# Reading a nanobody interface, one swap at a time

The target is a DUF493 domain-containing protein from Lentisphaerota.

Target sequence: MVHQPHNEQQLQFPLLWHGRLLTVAPGDDVAAAVEGIYGGMQLADGVIKRGRSSSGGKYQSWELHAQLPDRATMLALFAALEAIPGVKMLL

Starting nanobody, numbered sequentially along the chain shown: EVQLVESGGGLVQTGGSLRLSCTASGSSISGEAMGWYRQVPGTQYELVAGILRSGRLTYEDSVKGRFTISRDNAKNTLYLQMNSLKPEDTGMYYCAGLFASGPIASWGQGTQVTVSS

The two are predicted to dock like this:
Amino acid sequence: MVHQPHNEQQLQFPLLWHGRLLTVAPGDDVAAAVEGIYGGMQLADGVIKRGRSSSGGKYQSWELHAQLPDRATMLALFAALEAIPGVKMLL
Amino acid sequence: EVQLVESGGGLVQTGGSLRLSCTASGSSISGEAMGWYRQVPGTQYELVAGILRSGRLTYEDSVKGRFTISRDNAKNTLYLQMNSLKPEDTGMYYCAGLFASGPIASWGQGTQVTVSS
């Protein structure tokens, strides 16, 4: 026995990713922007759902999931999501 | 696996200052998106401040001008300088980041900040 994959920090692709995006409220264009990014990266199973609003209604959270085929796509997705106008954070 | 450890919390009087630190192990923080969140018991987590992959800084409106997020890549440490503290800043402060090594955000265990009047 030489290698035990569960002891490595290696991700195994494809994998189902779940993330949360925080934007200024109400974020009416956010879903379309995310869907466009999913389409451009051929993530046809990608989902975006509106989550909770922040206290005071200034910020909107969004629940995201997508099947990620490889690390390069994962990193490109994260950067593209963060570049959407009005995004405050992706986790 | 990335581990995040917060420190620097404590009890401070209104108008005082604290500096929170978040030291990462298992991955470099250079170029990664990271942020500080806080939670008052019985409430949801709220973003306090963040650094995006582009380097763009984000702040919750209520802390803007009083708090400063920064990082020292050589020490692999994220900071939150908190000035002019108010009782409403009281809460558990968490460091979090979405790192290239993992598809799920890493979170620290939190550091308590208590601001007395």

Every structure, contact and verdict below is computed, not measured in a laboratory.

## 1. What does L98I, in CDR3, do to the starting design?

L98I is predicted to be damaging, so the starting design remains the incumbent. The binder's Leu98 packs against Phe78, Leu90 and Leu91 of the target, while Ile98 keeps only Leu91. Nearby, the binder's Pro103 also loses its packing on the target's Leu11. Both side chains are equally greasy, so the difference probably lies in shape: isoleucine branches closer to the backbone and seems to fill this patch less well.

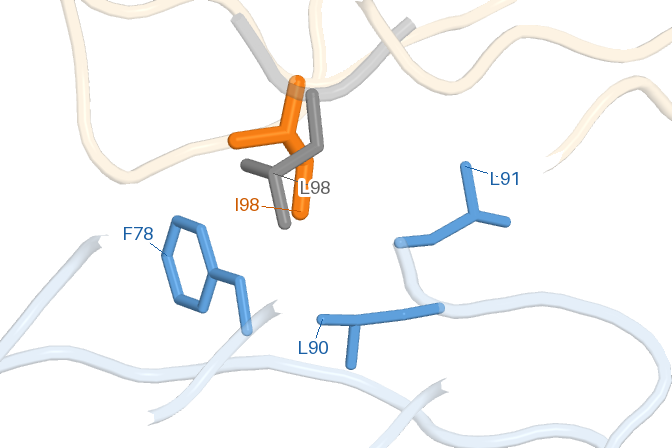
L98I in close-up, with the old side chain gray, the new one orange and the target's Phe78, Leu90 and Leu91 blue. These views use one predicted model apiece and draw its polar contacts as dashes; the text counts only contacts that most of the models share.

## 2. What does P103A, also in CDR3, do?

The swap P103A is predicted to be advantageous, and it is carried forward into a new incumbent. Ala103 keeps everything Pro103 has: packing on the target's Leu11 and Leu15, and a hydrogen bond from the binder's own backbone to Trp17. The one listed loss is elsewhere, where the binder's Leu47 gives up Met89. The contacts therefore don't explain the gain, though a small side chain is evidently enough here.

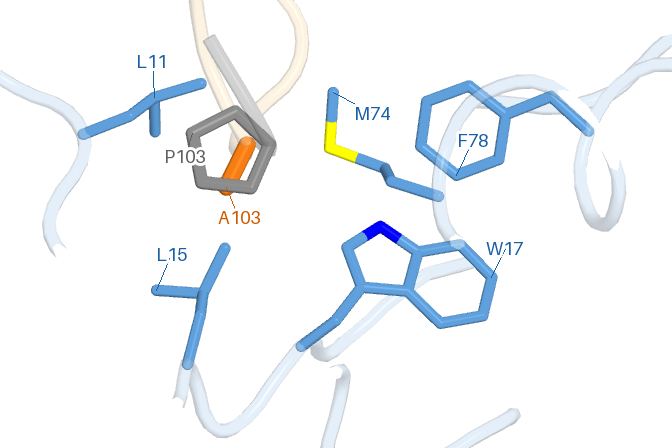
P103A in close-up, with the target's Leu11, Leu15, Trp17, Met74 and Phe78.

## 3. What if A100V and A103P are made together in CDR3?

This pair is predicted to be severely damaging, and the incumbent keeps alanine at both positions. Val100 retains the backbone hydrogen bond to the target's Arg71 and adds packing on Leu75. Pro103, however, now only grazes Leu11, losing Leu15 and the bond to Trp17. The binder's Arg53 also loses its packing on Phe78 and its salt bridge with Glu82. Proline held its contacts here in the starting design, so Val100 may be what shifts the loop, but the trial can't separate the two.

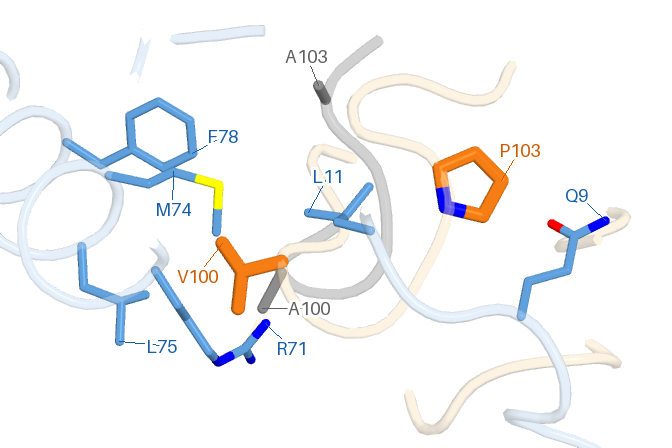
A103P and A100V, the old binder laid onto the new pose, with the target's Gln9, Leu11, Arg71, Met74, Leu75 and Phe78.

## 4. What do Y59T, in CDR2, and I104R, in CDR3, do together?

Together they are predicted to be advantageous, and both enter the incumbent. The binder's Tyr59 makes only faint contact with the target's Tyr59 and Lys88, and Thr59 still grazes that target tyrosine. Ile104 has no steady partner, whereas Arg104 packs on the target's His18. That new contact may help, but no trial tests either swap alone, so the credit stays shared.

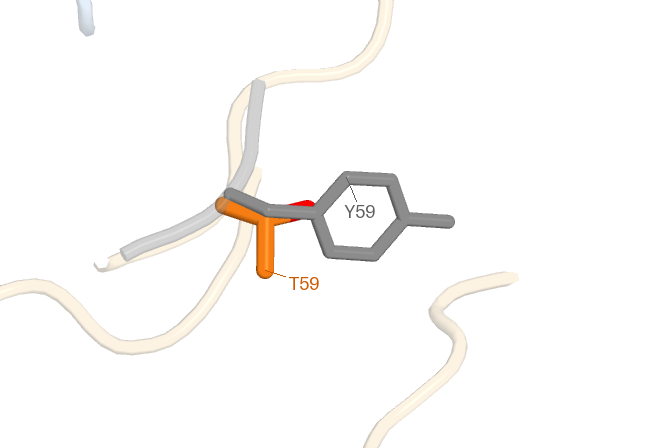
Y59T in close-up, where no target residue is close enough to be drawn.

## 5. What do G97R and A103W do together in CDR3?

The prediction for this pair is severely damaging, and neither swap is kept. In the incumbent, Gly97 lightly touches the target's Leu91, while Ala103 packs on Leu15 and bonds through its backbone to Trp17. With both swaps in place, the model no longer settles on a trustworthy arrangement, so there are no new contacts to interpret. Two small residues become two large ones, and crowding is a plausible cause. Which swap matters more is unknown.

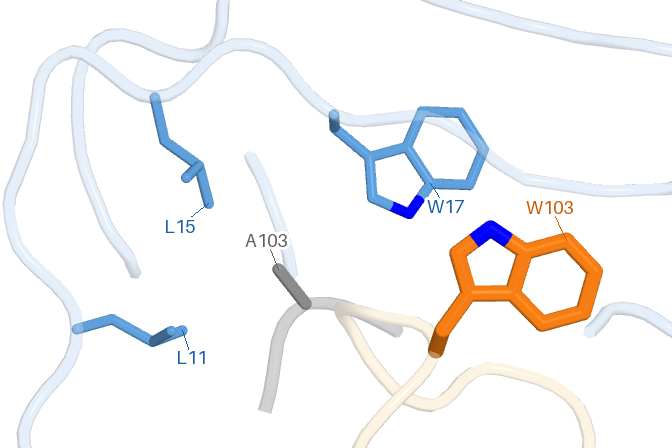
A103W, the variant laid onto the earlier design's pose, with the target's Leu11, Leu15 and Trp17.

## 6. What do S54T, in CDR2, and A96I, in CDR3, do together?

They are predicted to be damaging as a pair, and the incumbent stands. Thr54 touches the target's Glu82 as lightly as Ser54 does. Ile96 gains packing on Leu91, which Ala96 only grazes, but the binder's Leu98 loses its own packing on that same leucine. The bulkier Ile96 may simply be competing for a surface already in use. Even so, the pair leaves the blame unassigned.

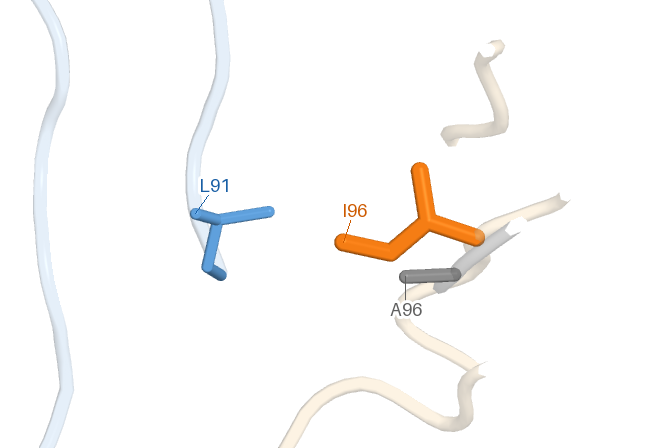
A96I in close-up, with the target's Leu91.

## 7. What does L52G, in CDR2, do?

L52G is predicted to be severely damaging, so Leu52 stays in the incumbent. Leu52 packs on the target's Glu82 and Met89; Gly52 has no steady contact at all. The binder's Leu47 also lets go of Lys88. Glycine has no side chain to cover greasy Met89, which likely accounts for much of the drop.

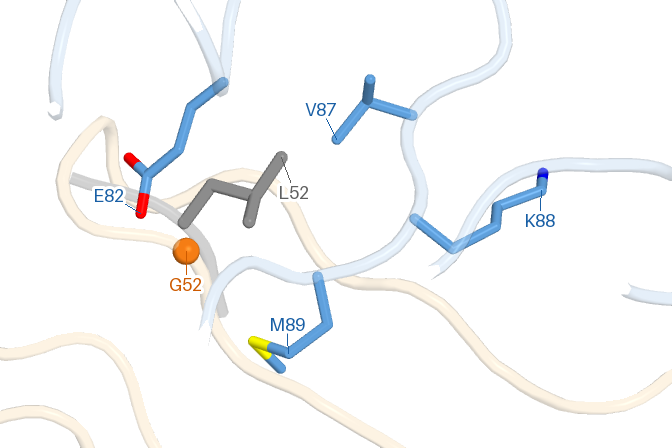
L52G in close-up, with the target's Glu82, Val87, Lys88 and Met89.

## 8. What does G102L, in CDR3, do?

G102L is predicted to be advantageous, and Leu102 joins the incumbent. The contacts don't clearly say why. Leu102 still only brushes the target's Leu11, and Gly102's faint touch on Met74 disappears. Elsewhere, the binder's Gln44 gains a hydrogen bond to Arg52, and the backbone of Ser54 gains one to Glu82. Against that, Arg53 loses its salt bridge with Glu82, and the backbone bonds from Ala100 to Arg71 and from Ala103 to Trp17 vanish. Contact counting alone would be a poor guide here.

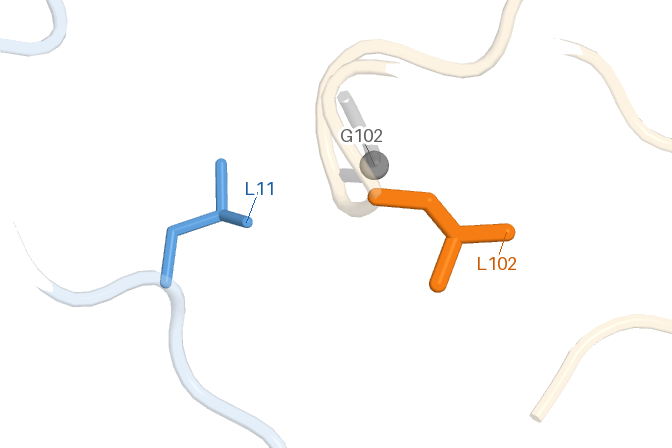
G102L in close-up, with the target's Leu11.

## 9. What does A105F, in CDR3, do?

This swap is predicted to be damaging, and Ala105 stays. Both Ala105 and Phe105 pack on the target's Leu91, so the large ring wins no new partner. Meanwhile Gln44 loses its contacts with the target's Arg52, and the backbone of Ser54 loses its hydrogen bond to Glu82. Phenylalanine's extra size may be nudging the binder out of place.

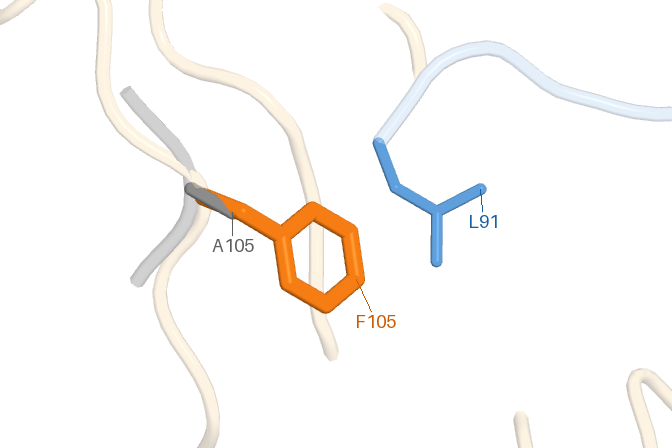
A105F in close-up, with the target's Leu91.

## 10. What does T58W, in CDR2, do?

T58W is predicted to be severely damaging, and the incumbent retains Thr58. The threonine packs on the target's Lys88 and its side chain hydrogen-bonds to that residue's backbone. Trp58 packs more widely, on Leu22, Tyr59 and Lys88 of the target, but the hydrogen bond is gone and the binder's Leu47 loses Lys88. Added aromatic surface apparently doesn't repay the loss of a compact, polar side chain.

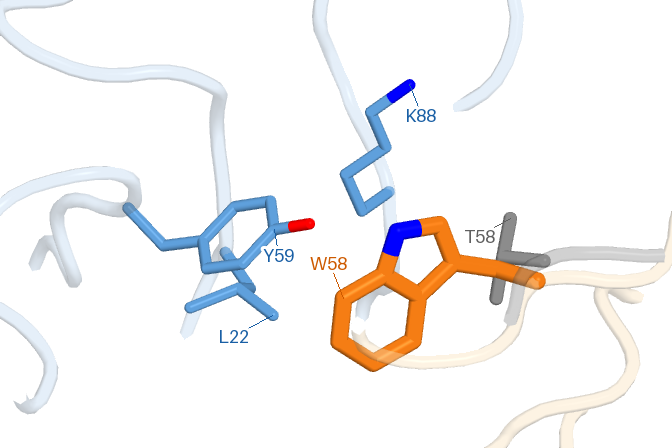
T58W in close-up, with the target's Leu22, Tyr59 and Lys88.

## 11. What do G35Y, in CDR1, and L52V, in CDR2, do together?

As a pair they are predicted to be severely damaging, and neither is adopted. Tyr35 looks productive: where Gly35 merely grazes the target's Met89, it packs on Met89 and Leu91 and its side chain bonds to the backbone of Leu90. Val52, though, keeps Glu82 and loses Met89, and valine is shorter than leucine. Leu47 also drops Lys88, and Gln44 drops its bond to Arg52. The new contacts don't offset whatever is lost, and the trial doesn't show which swap costs more.

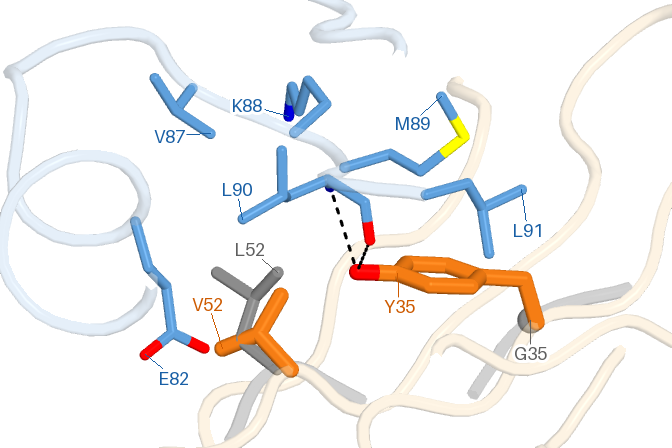
L52V and G35Y in close-up, with the target's Glu82, Val87, Lys88, Met89, Leu90 and Leu91.

## 12. What does S27N, in CDR1, do?

S27N is predicted to be tolerated, with no real change, so the incumbent is kept as it is. Neither Ser27 nor Asn27 has a steady contact with the target. Trading one small polar side chain for another at the edge of the interface would be expected to matter little.

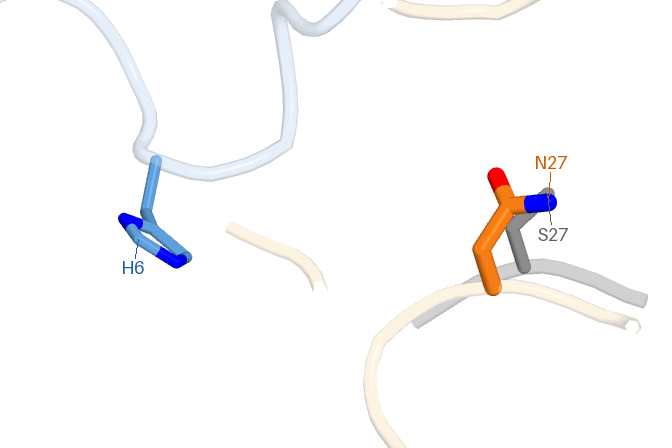
S27N in close-up, with the target's His6.

## 13. What does G35D, in CDR1, do?

On its own, G35D is predicted to be severely damaging, and Gly35 remains. The glycine sits lightly against the target's Met89. With Asp35 the model gives no dependable arrangement, so the new contacts can't be read. Aspartate brings both bulk and a negative charge to a spot facing a greasy residue, and either could be the problem.

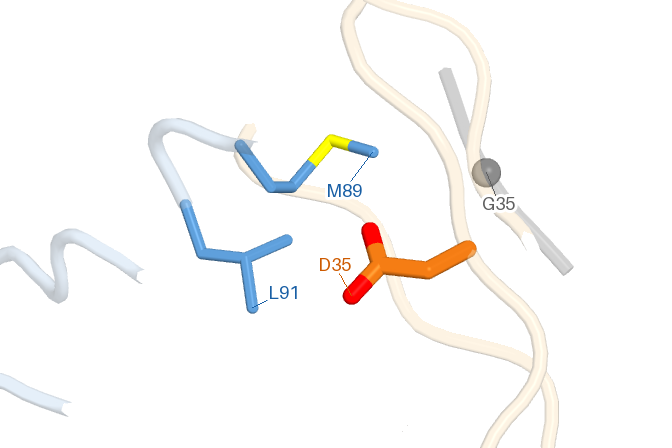
G35D in close-up, with the target's Met89 and Leu91.

## 14. What does G26S, in CDR1, do?

The swap G26S is predicted to be tolerated, neither helping nor hurting, and the incumbent doesn't change. Gly26 has no steady target contact, and Ser26 manages only a faint touch on the target's Gln9. So slight a contact would hardly be expected to shift the result.

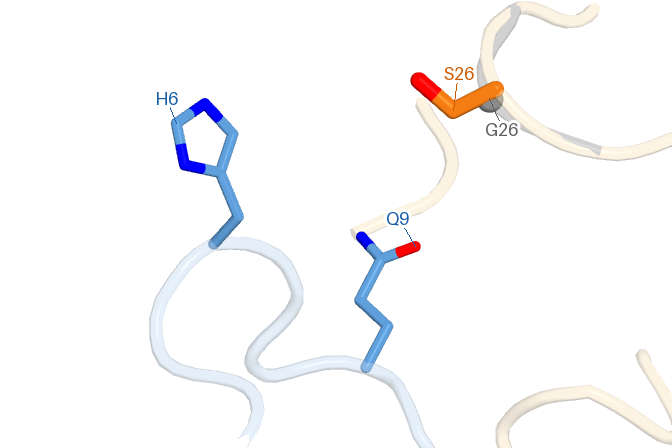
G26S in close-up, with the target's His6 and Gln9.

## 15. What do S54N, in CDR2, and A100L, in CDR3, do together?

The pair is predicted to be damaging, and the incumbent holds. Leu100 packs on the target's Leu75 and Phe78, where Ala100 has only light touches. Yet Arg53 loses Phe78, Ala103 loses Leu15, and position 54 loses its backbone bond to Glu82. Arg53 does regain its salt bridge with Glu82, without rescuing the design. Leucine's size may disturb its neighbors, though Asn54 could share the blame.

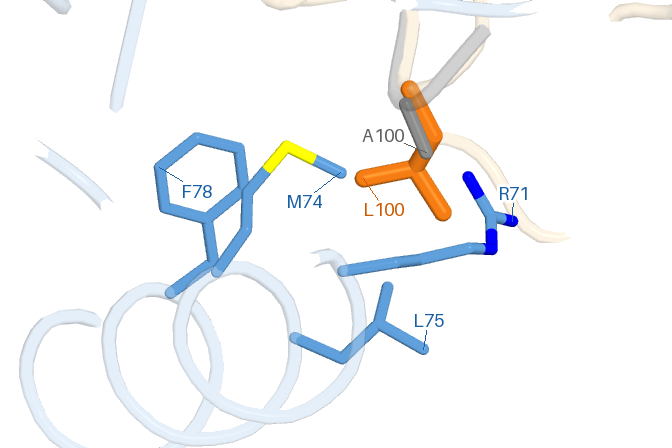
A100L in close-up, with the target's Arg71, Met74, Leu75 and Phe78.

## 16. What does S54I, in CDR2, do?

Alone, S54I is predicted to be tolerated, and Ser54 stays in the incumbent. Ile54 keeps the backbone hydrogen bond to the target's Glu82 and adds packing on Ala79, Glu82 and Ala83. In exchange, Arg53 loses its packing on Glu82. The gain and the loss may roughly cancel.

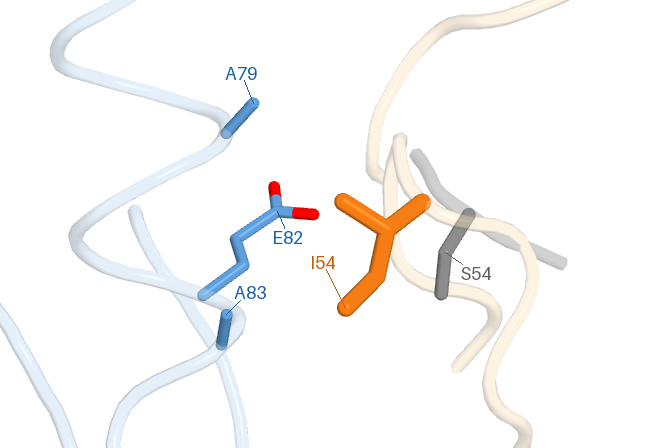
S54I in close-up, with the target's Ala79, Glu82 and Ala83.

## 17. What do M34L, in CDR1, and R53Y, in CDR2, do together?

These two are predicted to be damaging together, and neither is carried forward. The contacts don't explain it. Leu34 grazes the target's Met89 just as Met34 does. Tyr53 keeps Arg53's packing on Phe78 and Glu82 and its backbone bond to Glu82, and even adds Leu90. Ser54 gains a side-chain bond to Glu82 as well.

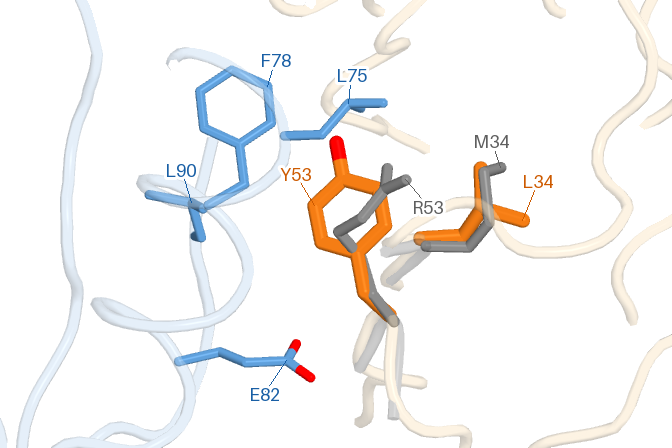
R53Y and M34L in close-up, with the target's Leu75, Phe78, Glu82 and Leu90.

## 18. What does G26K, in CDR1, do?

G26K is predicted to be tolerated, leaving the incumbent in place. Neither Gly26 nor Lys26 makes steady contact with the target. Even a long, charged side chain appears to go unnoticed here, probably because it finds no partner.

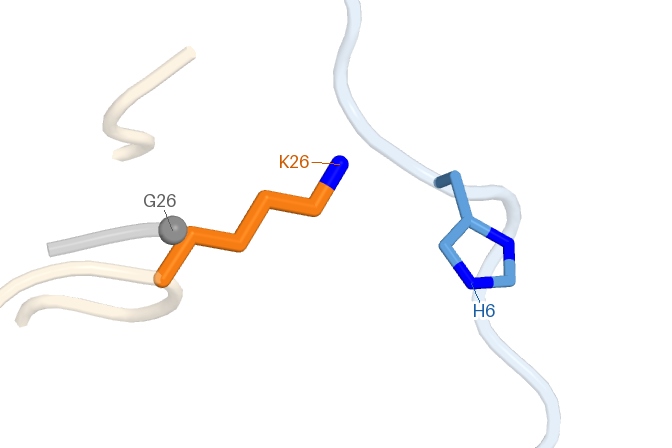
G26K in close-up, with the target's His6.

## Which design comes out on top?

The overall best is the incumbent set by G102L. It carries P103A, Y59T, I104R and G102L, and is predicted to be far better than the starting design.

Final nanobody: EVQLVESGGGLVQTGGSLRLSCTASGSSISGEAMGWYRQVPGTQYELVAGILRSGRLTTEDSVKGRFTISRDNAKNTLYLQMNSLKPEDTGMYYCAGLFASLARASWGQGTQVTVSS

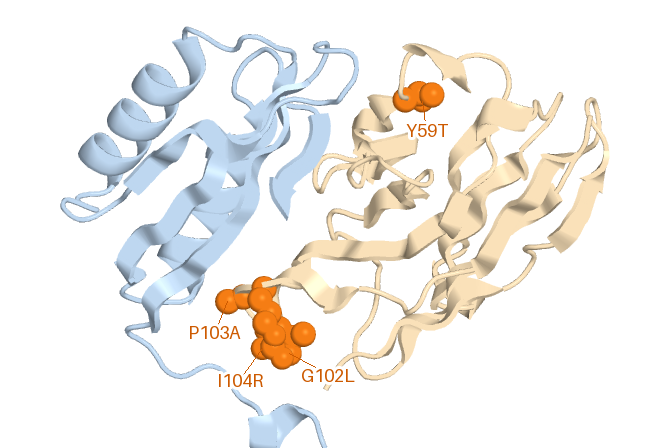
The whole final complex, target pale blue and binder pale orange, with side chains that differ from the start as orange spheres.

## What does this target want from a binder?

The predictions favor a greasy center that fits closely. Leu98 covers the target's Phe78, Leu90 and Leu91, and even isoleucine is a step down. Leu52 covers Met89: glycine there is severely damaging, and valine appears only in a losing pair. Thr58 should stay compact and polar beside Lys88, since tryptophan fares far worse.

Several positions call for small residues. Gly35 tolerates aspartate poorly, and tyrosine fails there alongside L52V. Ala105 is preferred to phenylalanine, and Ala103 to proline. Larger residues at 96, 97 and 100 appear only in losing pairs, so caution is wiser than certainty. Small isn't a universal rule, however: leucine is favored over glycine at 102.

Position 54 accepts isoleucine, and 26 and 27 look permissive, offering little to gain so far. Thr59 and Arg104 are favored only as a pair. Arg53 is best kept for now, though its salt bridge with Glu82 is no reliable guide: it disappears in one advantageous trial and returns in a damaging one.

Above all, avoid adding bulk just to collect contacts. Trp58, Tyr35 and Leu100 all gain packing in designs that are predicted to be worse.